Antibody substitutions against chorismate mutase

The target is chorismate mutase from a Theionarchaea archaeon, possibly a single domain of it: MTLKELREKIDEIDRQLLLLLEQRMVVVDDVRRIKHEQGLPIEDPEREKKVKNKKSSVLSPSDIEQIFDVIMSIAKHRQQEGL

The starting antibody Fv, with its heavy and light chains each numbered sequentially, is: VH: EVQLVESGGGLVQPGGSLRLSCAASGFTVSKHYIHWVRQAPGKGLEWVAYILSLLDQTSYADSVKGRFTISADTSKNTAYLQMNSLRAEDTAVYYCARPDSDNPDPRIFAYWGQGTLVTVSS VL: DIQMTQSPSSLSASVGDRVTITCRASQSVYRFLAWYQQKPGKAPKLLIYSASNLQSGVPSRFSGSRSGTDFTLTISSLQPEDFATYYCQQHFILPPTFGQGTKVEIK

Modelled complex:
Amino acid sequence: MTLKELREKIDEIDRQLLLLLEQRMVVVDDVRRIKHEQGLPIEDPEREKKVKNKKSSVLSPSDIEQIFDVIMSIAKHRQQEGL
Amino acid sequence: EVQLVESGGGLVQPGGSLRLSCAASGFTVSKHYIHWVRQAPGKGLEWVAYILSLLDQTSYADSVKGRFTISADTSKNTAYLQMNSLRAEDTAVYYCARPDSDNPDPRIFAYWGQGTLVTVSS
Amino acid sequence: DIQMTQSPSSLSASVGDRVTITCRASQSVYRFLAWYQQKPGKAPKLLIYSASNLQSGVPSRFSGSRSGTDFTLTISSLQPEDFATYYCQQHFILPPTFGQGTKVEIK
Repeated sequence: MTLKELREKIDEIDRQLLLLLEQRMVVVDDVRRIKHEQGLPIEDPEREKKVKNKKSSVLSPSDIEQIFDVIMSIAKHRQQEGL
Repeated sequence: EVQLVESGGGLVQPGGSLRLSCAASGFTVSKHYIHWVRQAPGKGLEWVAYILSLLDQTSYADSVKGRFTISADTSKNTAYLQMNSLRAEDTAVYYCARPDSDNPDPRIFAYWGQGTLVTVSS
Repeated sequence: DIQMTQSPSSLSASVGDRVTITCRASQSVYRFLAWYQQKPGKAPKLLIYSASNLQSGVPSRFSGSRSGTDFTLTISSLQPEDFATYYCQQHFILPPTFGQGTKVEIK
């Protein structure tokens, strides 16, 4: 297997990751709109803890926490810009 | 020019088997999503399965899971749909389809073959 | 699975008419919706994806819009080649699912 073939695999994996992140962002935007309409708190520390408490056969718990911290930070930033 | 040509359709009895082919030209089958979509006579469209050989990914509609197998042969630049335990409700024109490379969403069908008819009847 | 319901099932129109076809999703698919045209004996042809994006090579008289779970395909001035059956398809989650179709016929 060549370096080119391995890079093609990574490129397609990254495309799939980006699509999933896009879908996650639009669902999260919808959750925040519903919470605003119902007068519920935006922050939910218990929920955030559950999101970061996941397992992987490859990624460490610290890796997973860092990844989801960034994802949630970007989702919060999008809301502040009024997207 | 991207082209997809289906073949292998025909008349088969219930419980029988049939293998459909999707011959591709103008692109490499193993590097693209290949979908099968079917249309019963006078009816709408139903997604059946996809393969992405690059990542060894397949997926099937619940209606065909366990009976149909999608595969690809890179040396022939051809995808296949092996259909086993055929039922009357599998009667349809079967299309192979692929997304546009420039579109990030692989579930949008930009290129289609002309279709091949499968009739399951006693 | 997400059900896609089209209306009307058929309509009759004259060349030059403005034609509107509606598709409703059983749950939110956000903007992940495509429209296809199919003529008798032919494969479907992609017209619009992501609710409002025109596929390359498709005439600008075709447009798409979204309001919540309701989606609309509009043909601003119907041409003779536009008499066909039109399908919507959600591309949000697997399995991708299609509406039952809307047939546009000559009046």

All structures here are computed models, and the binding outcomes are predictions drawn from them rather than measurements.

1. What does light Tyr30Pro do to a CDR-L1 position that rests against target Val26, Val27 and Asp30? Predicted affinity is essentially unchanged, and the starting design remains the reference. Proline reaches only Val26, which suggests that the tyrosine's wider coverage is dispensable in this setting.

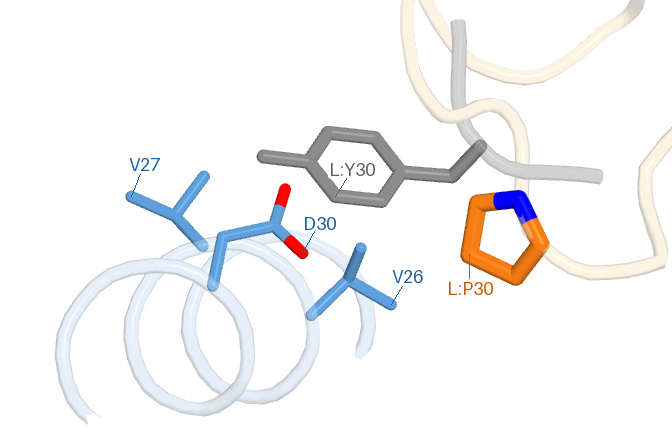
Light Tyr30Pro is shown with target Val26, Val27 and Asp30, with the old side chain in gray, the new one in orange and target residues in blue. In every panel, a dashed line is a polar contact in that particular model; the text goes by what most predictions agree on, which may be fewer bonds.

2. How do heavy Lys31Arg and Tyr33Phe fare in CDR-H1, where the lysine forms a salt bridge with target Glu8 and the tyrosine hydrogen-bonds to target Glu12 and Gln16? The design ranks about level with the reference and is set aside. Arginine lies against Glu8 without the salt bridge, while phenylalanine, lacking a hydroxyl, only grazes Glu12 and Gln16. The contacts do not explain why these losses cost so little.

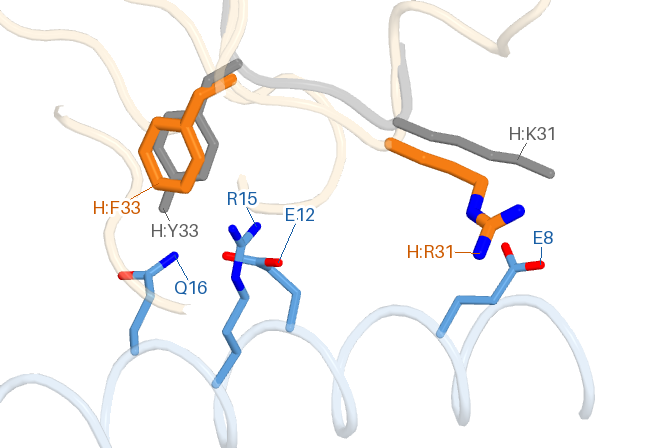
Heavy Lys31Arg and Tyr33Phe appear beside target Glu8, Glu12, Arg15 and Gln16.

3. What if light Tyr30Arg puts a positive charge in place of the ring lying on target Val26, Val27 and Asp30? Predicted affinity falls, so the tyrosine stays. The model cannot place this design reliably. Although arginine could in principle pair with Asp30, its charged tip may suit the valines less well than uncharged tyrosine or proline does.

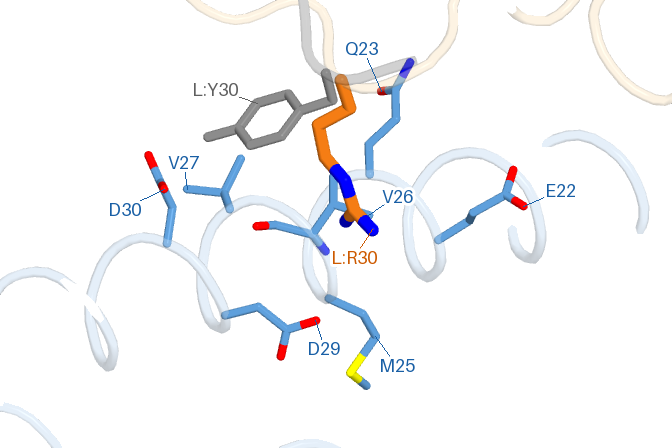
Light Tyr30Arg, laid onto the earlier design's pose, is shown near target Val26, Val27 and Asp30.

4. What comes of heavy Pro106Leu, at a CDR-H3 proline that sits against target Arg15? It is predicted to destabilize the complex and is dropped. No dependable binding geometry emerges. Proline restricts the backbone, so replacing it may loosen a loop shape that fits the target.

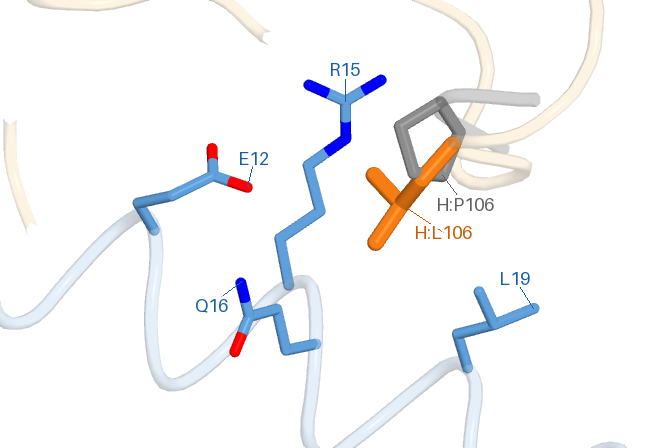
Heavy Pro106Leu is drawn with target Glu12, Arg15, Gln16 and Leu19.

5. How does heavy Pro106Thr combine with light Tyr30Trp, replacing the proline on target Arg15 and the tyrosine on target Val26, Val27 and Asp30? This design is expected to be a weaker binder, and the reference stands. Its placement is uncertain. Losing the proline could again be responsible, but the bulkier tryptophan cannot be judged separately.

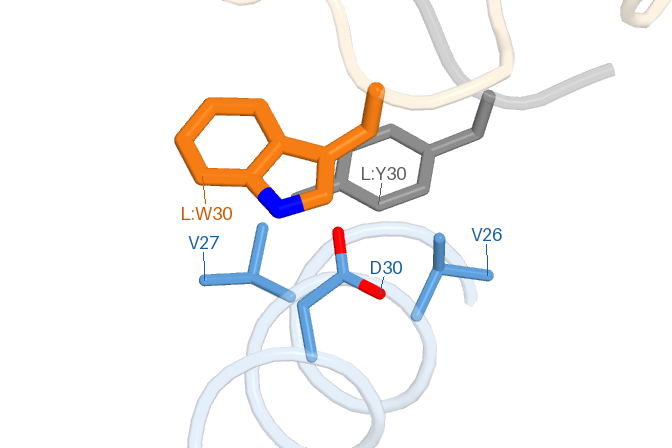
Light Tyr30Trp is shown against target Val26, Val27 and Asp30.

6. What happens when light Phe32Tyr adds a hydroxyl to the CDR-L1 ring that contacts target Glu22 and Gln23? Predicted affinity rises, and this design becomes the reference. Tyrosine keeps both contacts and adds a hydrogen bond to Glu22. The gain probably comes from giving the carboxylate a donor while preserving the ring's fit.

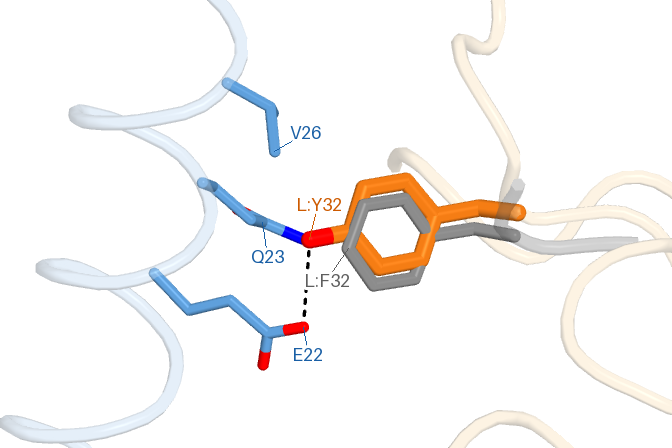
Light Phe32Tyr appears with target Glu22, Gln23 and Val26.

7. What is the effect of heavy Leu54His with heavy Arg107Gln? The CDR-H2 leucine lies along target Glu8, Lys9 and Glu12, with a backbone hydrogen bond to Lys9, while the CDR-H3 arginine just brushes target Leu19 and Gln23. The pair ranks far worse and is discarded. The model finds no convincing arrangement of the complex. Histidine may fit the aliphatic stems of those charged residues less well than leucine, or the arginine may support its own loop.

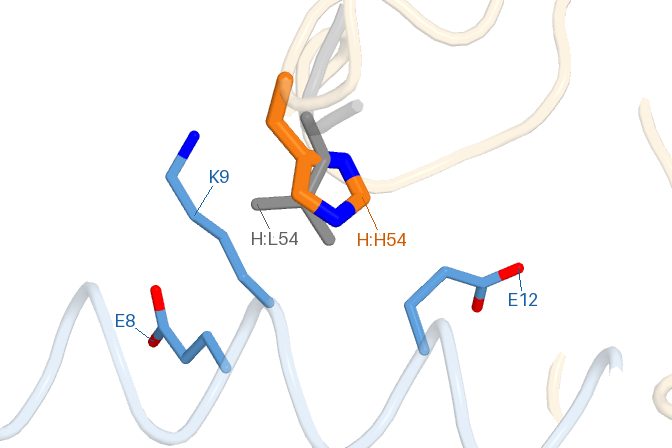
Heavy Leu54His, laid onto the earlier design's pose, is shown beside target Glu8, Lys9 and Glu12.

8. Where do heavy Pro106Glu and light Phe92Leu lead? In the reference, the proline only skims target Arg15 and Leu19, while the CDR-L3 phenylalanine rests on target Gln23 and hydrogen-bonds to it through the backbone. The design is predicted to bind far worse, so neither substitution is kept. Its position on the target is unresolved. Loss of loop rigidity, loss of the aromatic face, or both could outweigh any attraction between glutamate and Arg15.

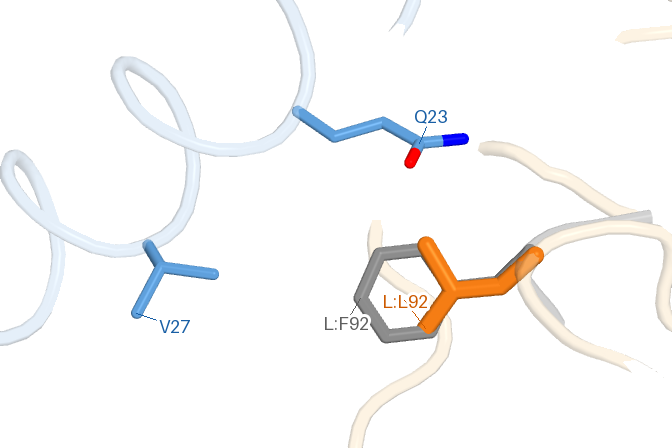
Light Phe92Leu is drawn with target Gln23 and Val27.

9. What does light Ser28Lys do at a CDR-L1 position with no consistent target contact? It is predicted to stabilize the complex, and the design takes over as the reference. The longer side chain reaches target Asp30, lying against it and forming a salt bridge. That pairing apparently outweighs repulsion from nearby target Arg33.

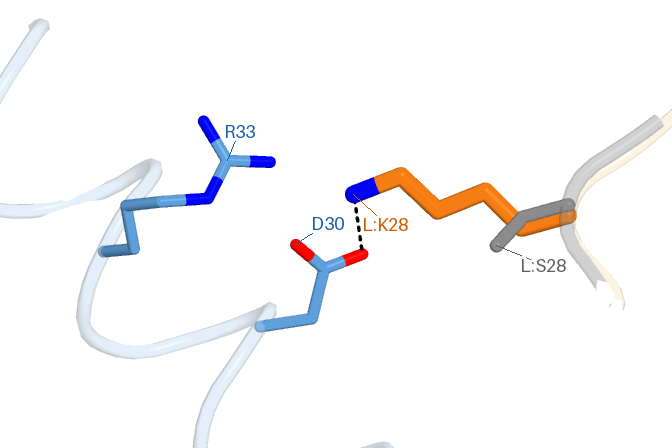
Light Ser28Lys is shown with target Asp30 and Arg33.

10. How do heavy Asp105Arg and light Tyr30Leu fare together? The CDR-H3 aspartate has only glancing contact with target Arg15 and Leu19, and the tyrosine covers target Val26, Val27 and Asp30, here also hydrogen-bonding to Asp30. Predicted affinity falls sharply, leaving the reference in place. Arginine finds no steady partner, and leucine touches only Val26. Light Lys28 loses its salt bridge and moves onto Val26, light Phe92 picks up target Leu19 and Glu22, and heavy Leu54 loses its backbone bond to target Lys9. The whole antibody seems to shift, and either substitution could be the cause.

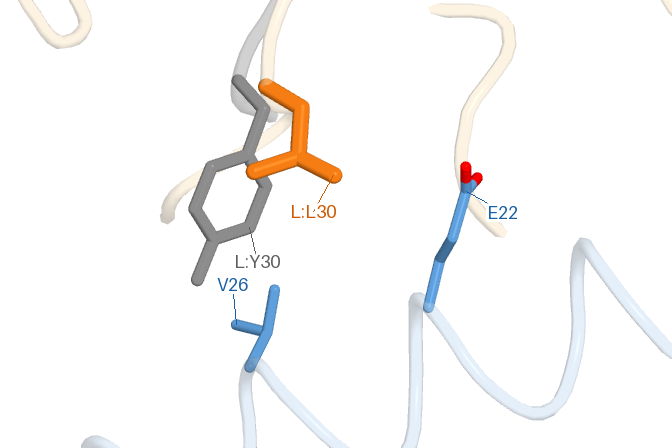
Light Tyr30Leu appears with target Glu22 and Val26, with the old binder laid onto the new pose.

11. What follows from heavy Pro104Ile, at a CDR-H3 residue whose backbone hydrogen-bonds to target Arg15? Predicted affinity holds about steady, and the reference is unchanged. Isoleucine keeps the bond and settles against target Arg15, Leu18 and Leu19, while heavy Asp105 also closes on Leu19. The added hydrophobic contact may be offset by lost rigidity or by pressing a charge against the leucine.

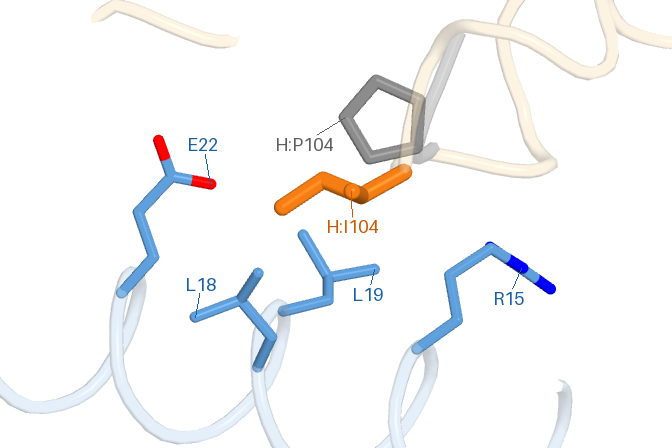
Heavy Pro104Ile is shown among target Arg15, Leu18, Leu19 and Glu22.

12. What about light Tyr32Leu, which exchanges the ring on target Glu22 and Gln23 for a branched aliphatic side chain? The design is expected to be a much weaker binder, so tyrosine is retained. No trustworthy pose is found. Since phenylalanine, which also lacks a hydroxyl, supported a modeled interface, the flat aromatic ring is probably the more important loss.

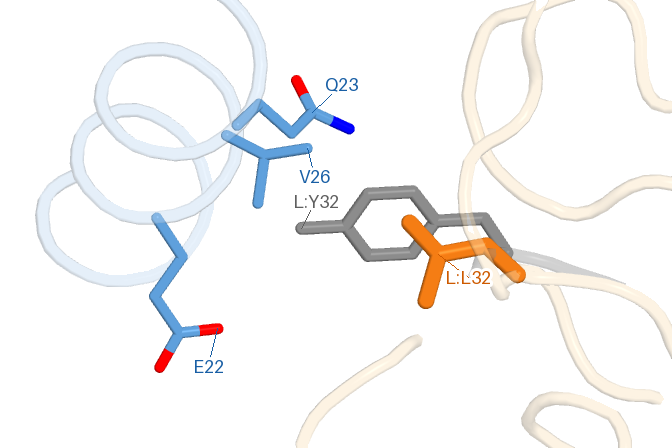
Light Tyr32Leu is drawn beside target Glu22, Gln23 and Val26.

13. What happens when heavy Pro104Ile is paired with heavy Asp105Asn, changing both the proline whose backbone bonds to target Arg15 and the aspartate that grazes target Arg15 and Leu19? The design ranks better and becomes the reference, carrying both substitutions forward. Isoleucine again keeps the backbone bond and covers Arg15, Leu18 and Leu19, and asparagine rests on Leu19. Heavy Tyr33 now lies against Arg15, and heavy Lys31 comes near the like charge of target Lys4. Comparison with design 11 credits the asparagine, at least alongside Ile104, perhaps because a neutral amide is easier to bury against leucine than a carboxylate.

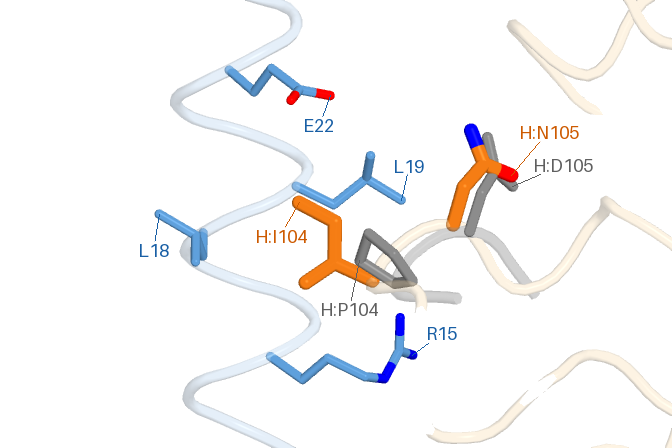
Heavy Pro104Ile and Asp105Asn appear with target Arg15, Leu18, Leu19 and Glu22.

14. How does CDR-H2 respond to heavy Leu54Trp and Leu55Gln, where the first leucine contacts target Glu8, Lys9 and Glu12 and the second target Lys9, Glu12 and Ile13? The pair is predicted to destabilize the complex greatly and is not kept. Tryptophan holds Glu8 and Lys9, with a backbone bond to Lys9, but misses Glu12. Glutamine trades the leucine's packing for a hydrogen bond to the Lys9 backbone. Heavy Tyr33 loses its hold on target Arg15, although heavy Asn103 gains a backbone bond to it and heavy Pro106 meets target Leu19. The new contacts probably cannot replace the close nonpolar fit of the leucines.

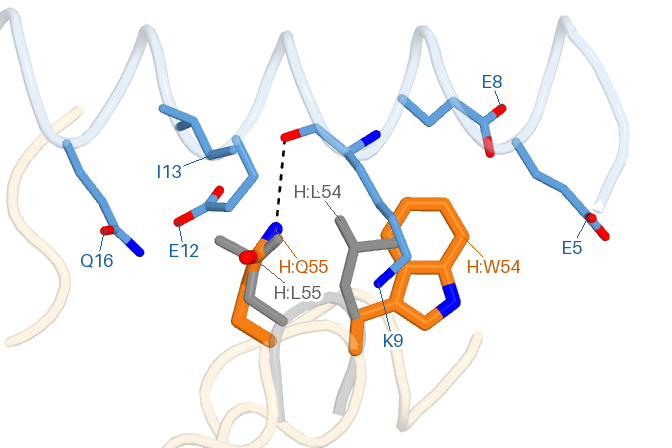
Heavy Leu54Trp and Leu55Gln are shown with target Glu8, Lys9, Glu12 and Ile13.

15. What results from heavy Leu55Tyr with heavy Asn105Asp, replacing the leucine on target Lys9, Glu12 and Ile13 and the asparagine on target Leu19? Predicted affinity falls steeply, and the reference stands. The model settles on no reliable pose. Restoring aspartate presumably gives back the earlier gain, and tyrosine may be too bulky for the leucine's site, but their shares cannot be separated.

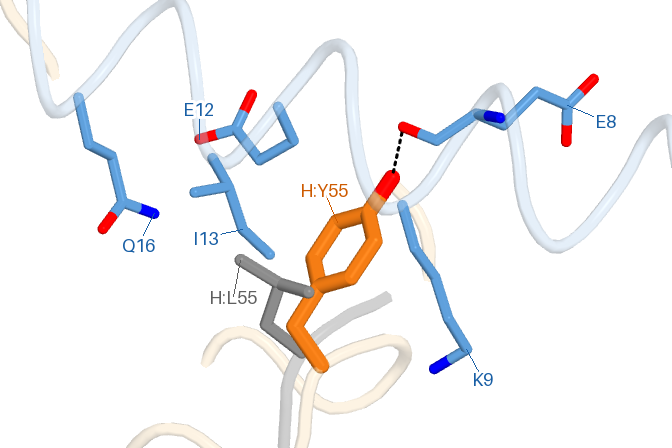
Heavy Leu55Tyr is drawn with target Glu8, Lys9, Glu12, Ile13 and Gln16.

The best overall is design 13, which carries light Ser28Lys and Phe32Tyr with heavy Pro104Ile and Asp105Asn. It is predicted to bind far better than the starting antibody, and its modeled interface is moderately confident.

Its sequence is: VH: EVQLVESGGGLVQPGGSLRLSCAASGFTVSKHYIHWVRQAPGKGLEWVAYILSLLDQTSYADSVKGRFTISADTSKNTAYLQMNSLRAEDTAVYYCARPDSDNINPRIFAYWGQGTLVTVSS VL: DIQMTQSPSSLSASVGDRVTITCRASQKVYRYLAWYQQKPGKAPKLLIYSASNLQSGVPSRFSGSRSGTDFTLTISSLQPEDFATYYCQQHFILPPTFGQGTKVEIK

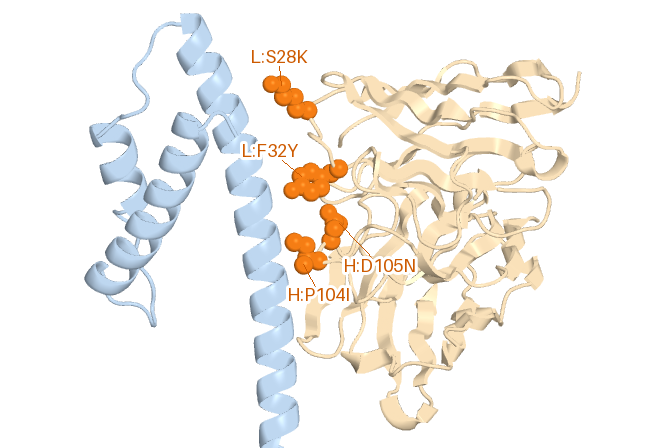
The whole final complex is shown with the target in pale blue, the binder in pale orange and side chains that differ from the start as orange spheres.

The predictions favor a binder that follows the target's helical surface with nonpolar packing and well-placed partners for its acidic residues. On the light chain, that means an aromatic ring at 32, preferably tyrosine, for target Glu22 and Gln23, and lysine at 28 for target Asp30. Light Arg31 also pairs with Glu22, Phe92 holds Gln23, and Tyr30 covers Val26 and Val27, though proline was tolerated there early on.

On the heavy chain, the favored set is Ile104 with neutral Asn105 over target Arg15, Leu18 and Leu19, proline at 106, and leucines at 54 and 55 along target Glu8 to Ile13. Heavy Lys31 and Tyr33 supply polar contacts but tolerate conservative replacement.

The predictions argue against arginine at light 30 and against leucine at light 32 or heavy 106. Bulky or polar replacements for the CDR-H2 leucines, a charge at heavy 105 and loss of the ring at light 92 also look unfavorable, though that evidence comes largely from paired substitutions.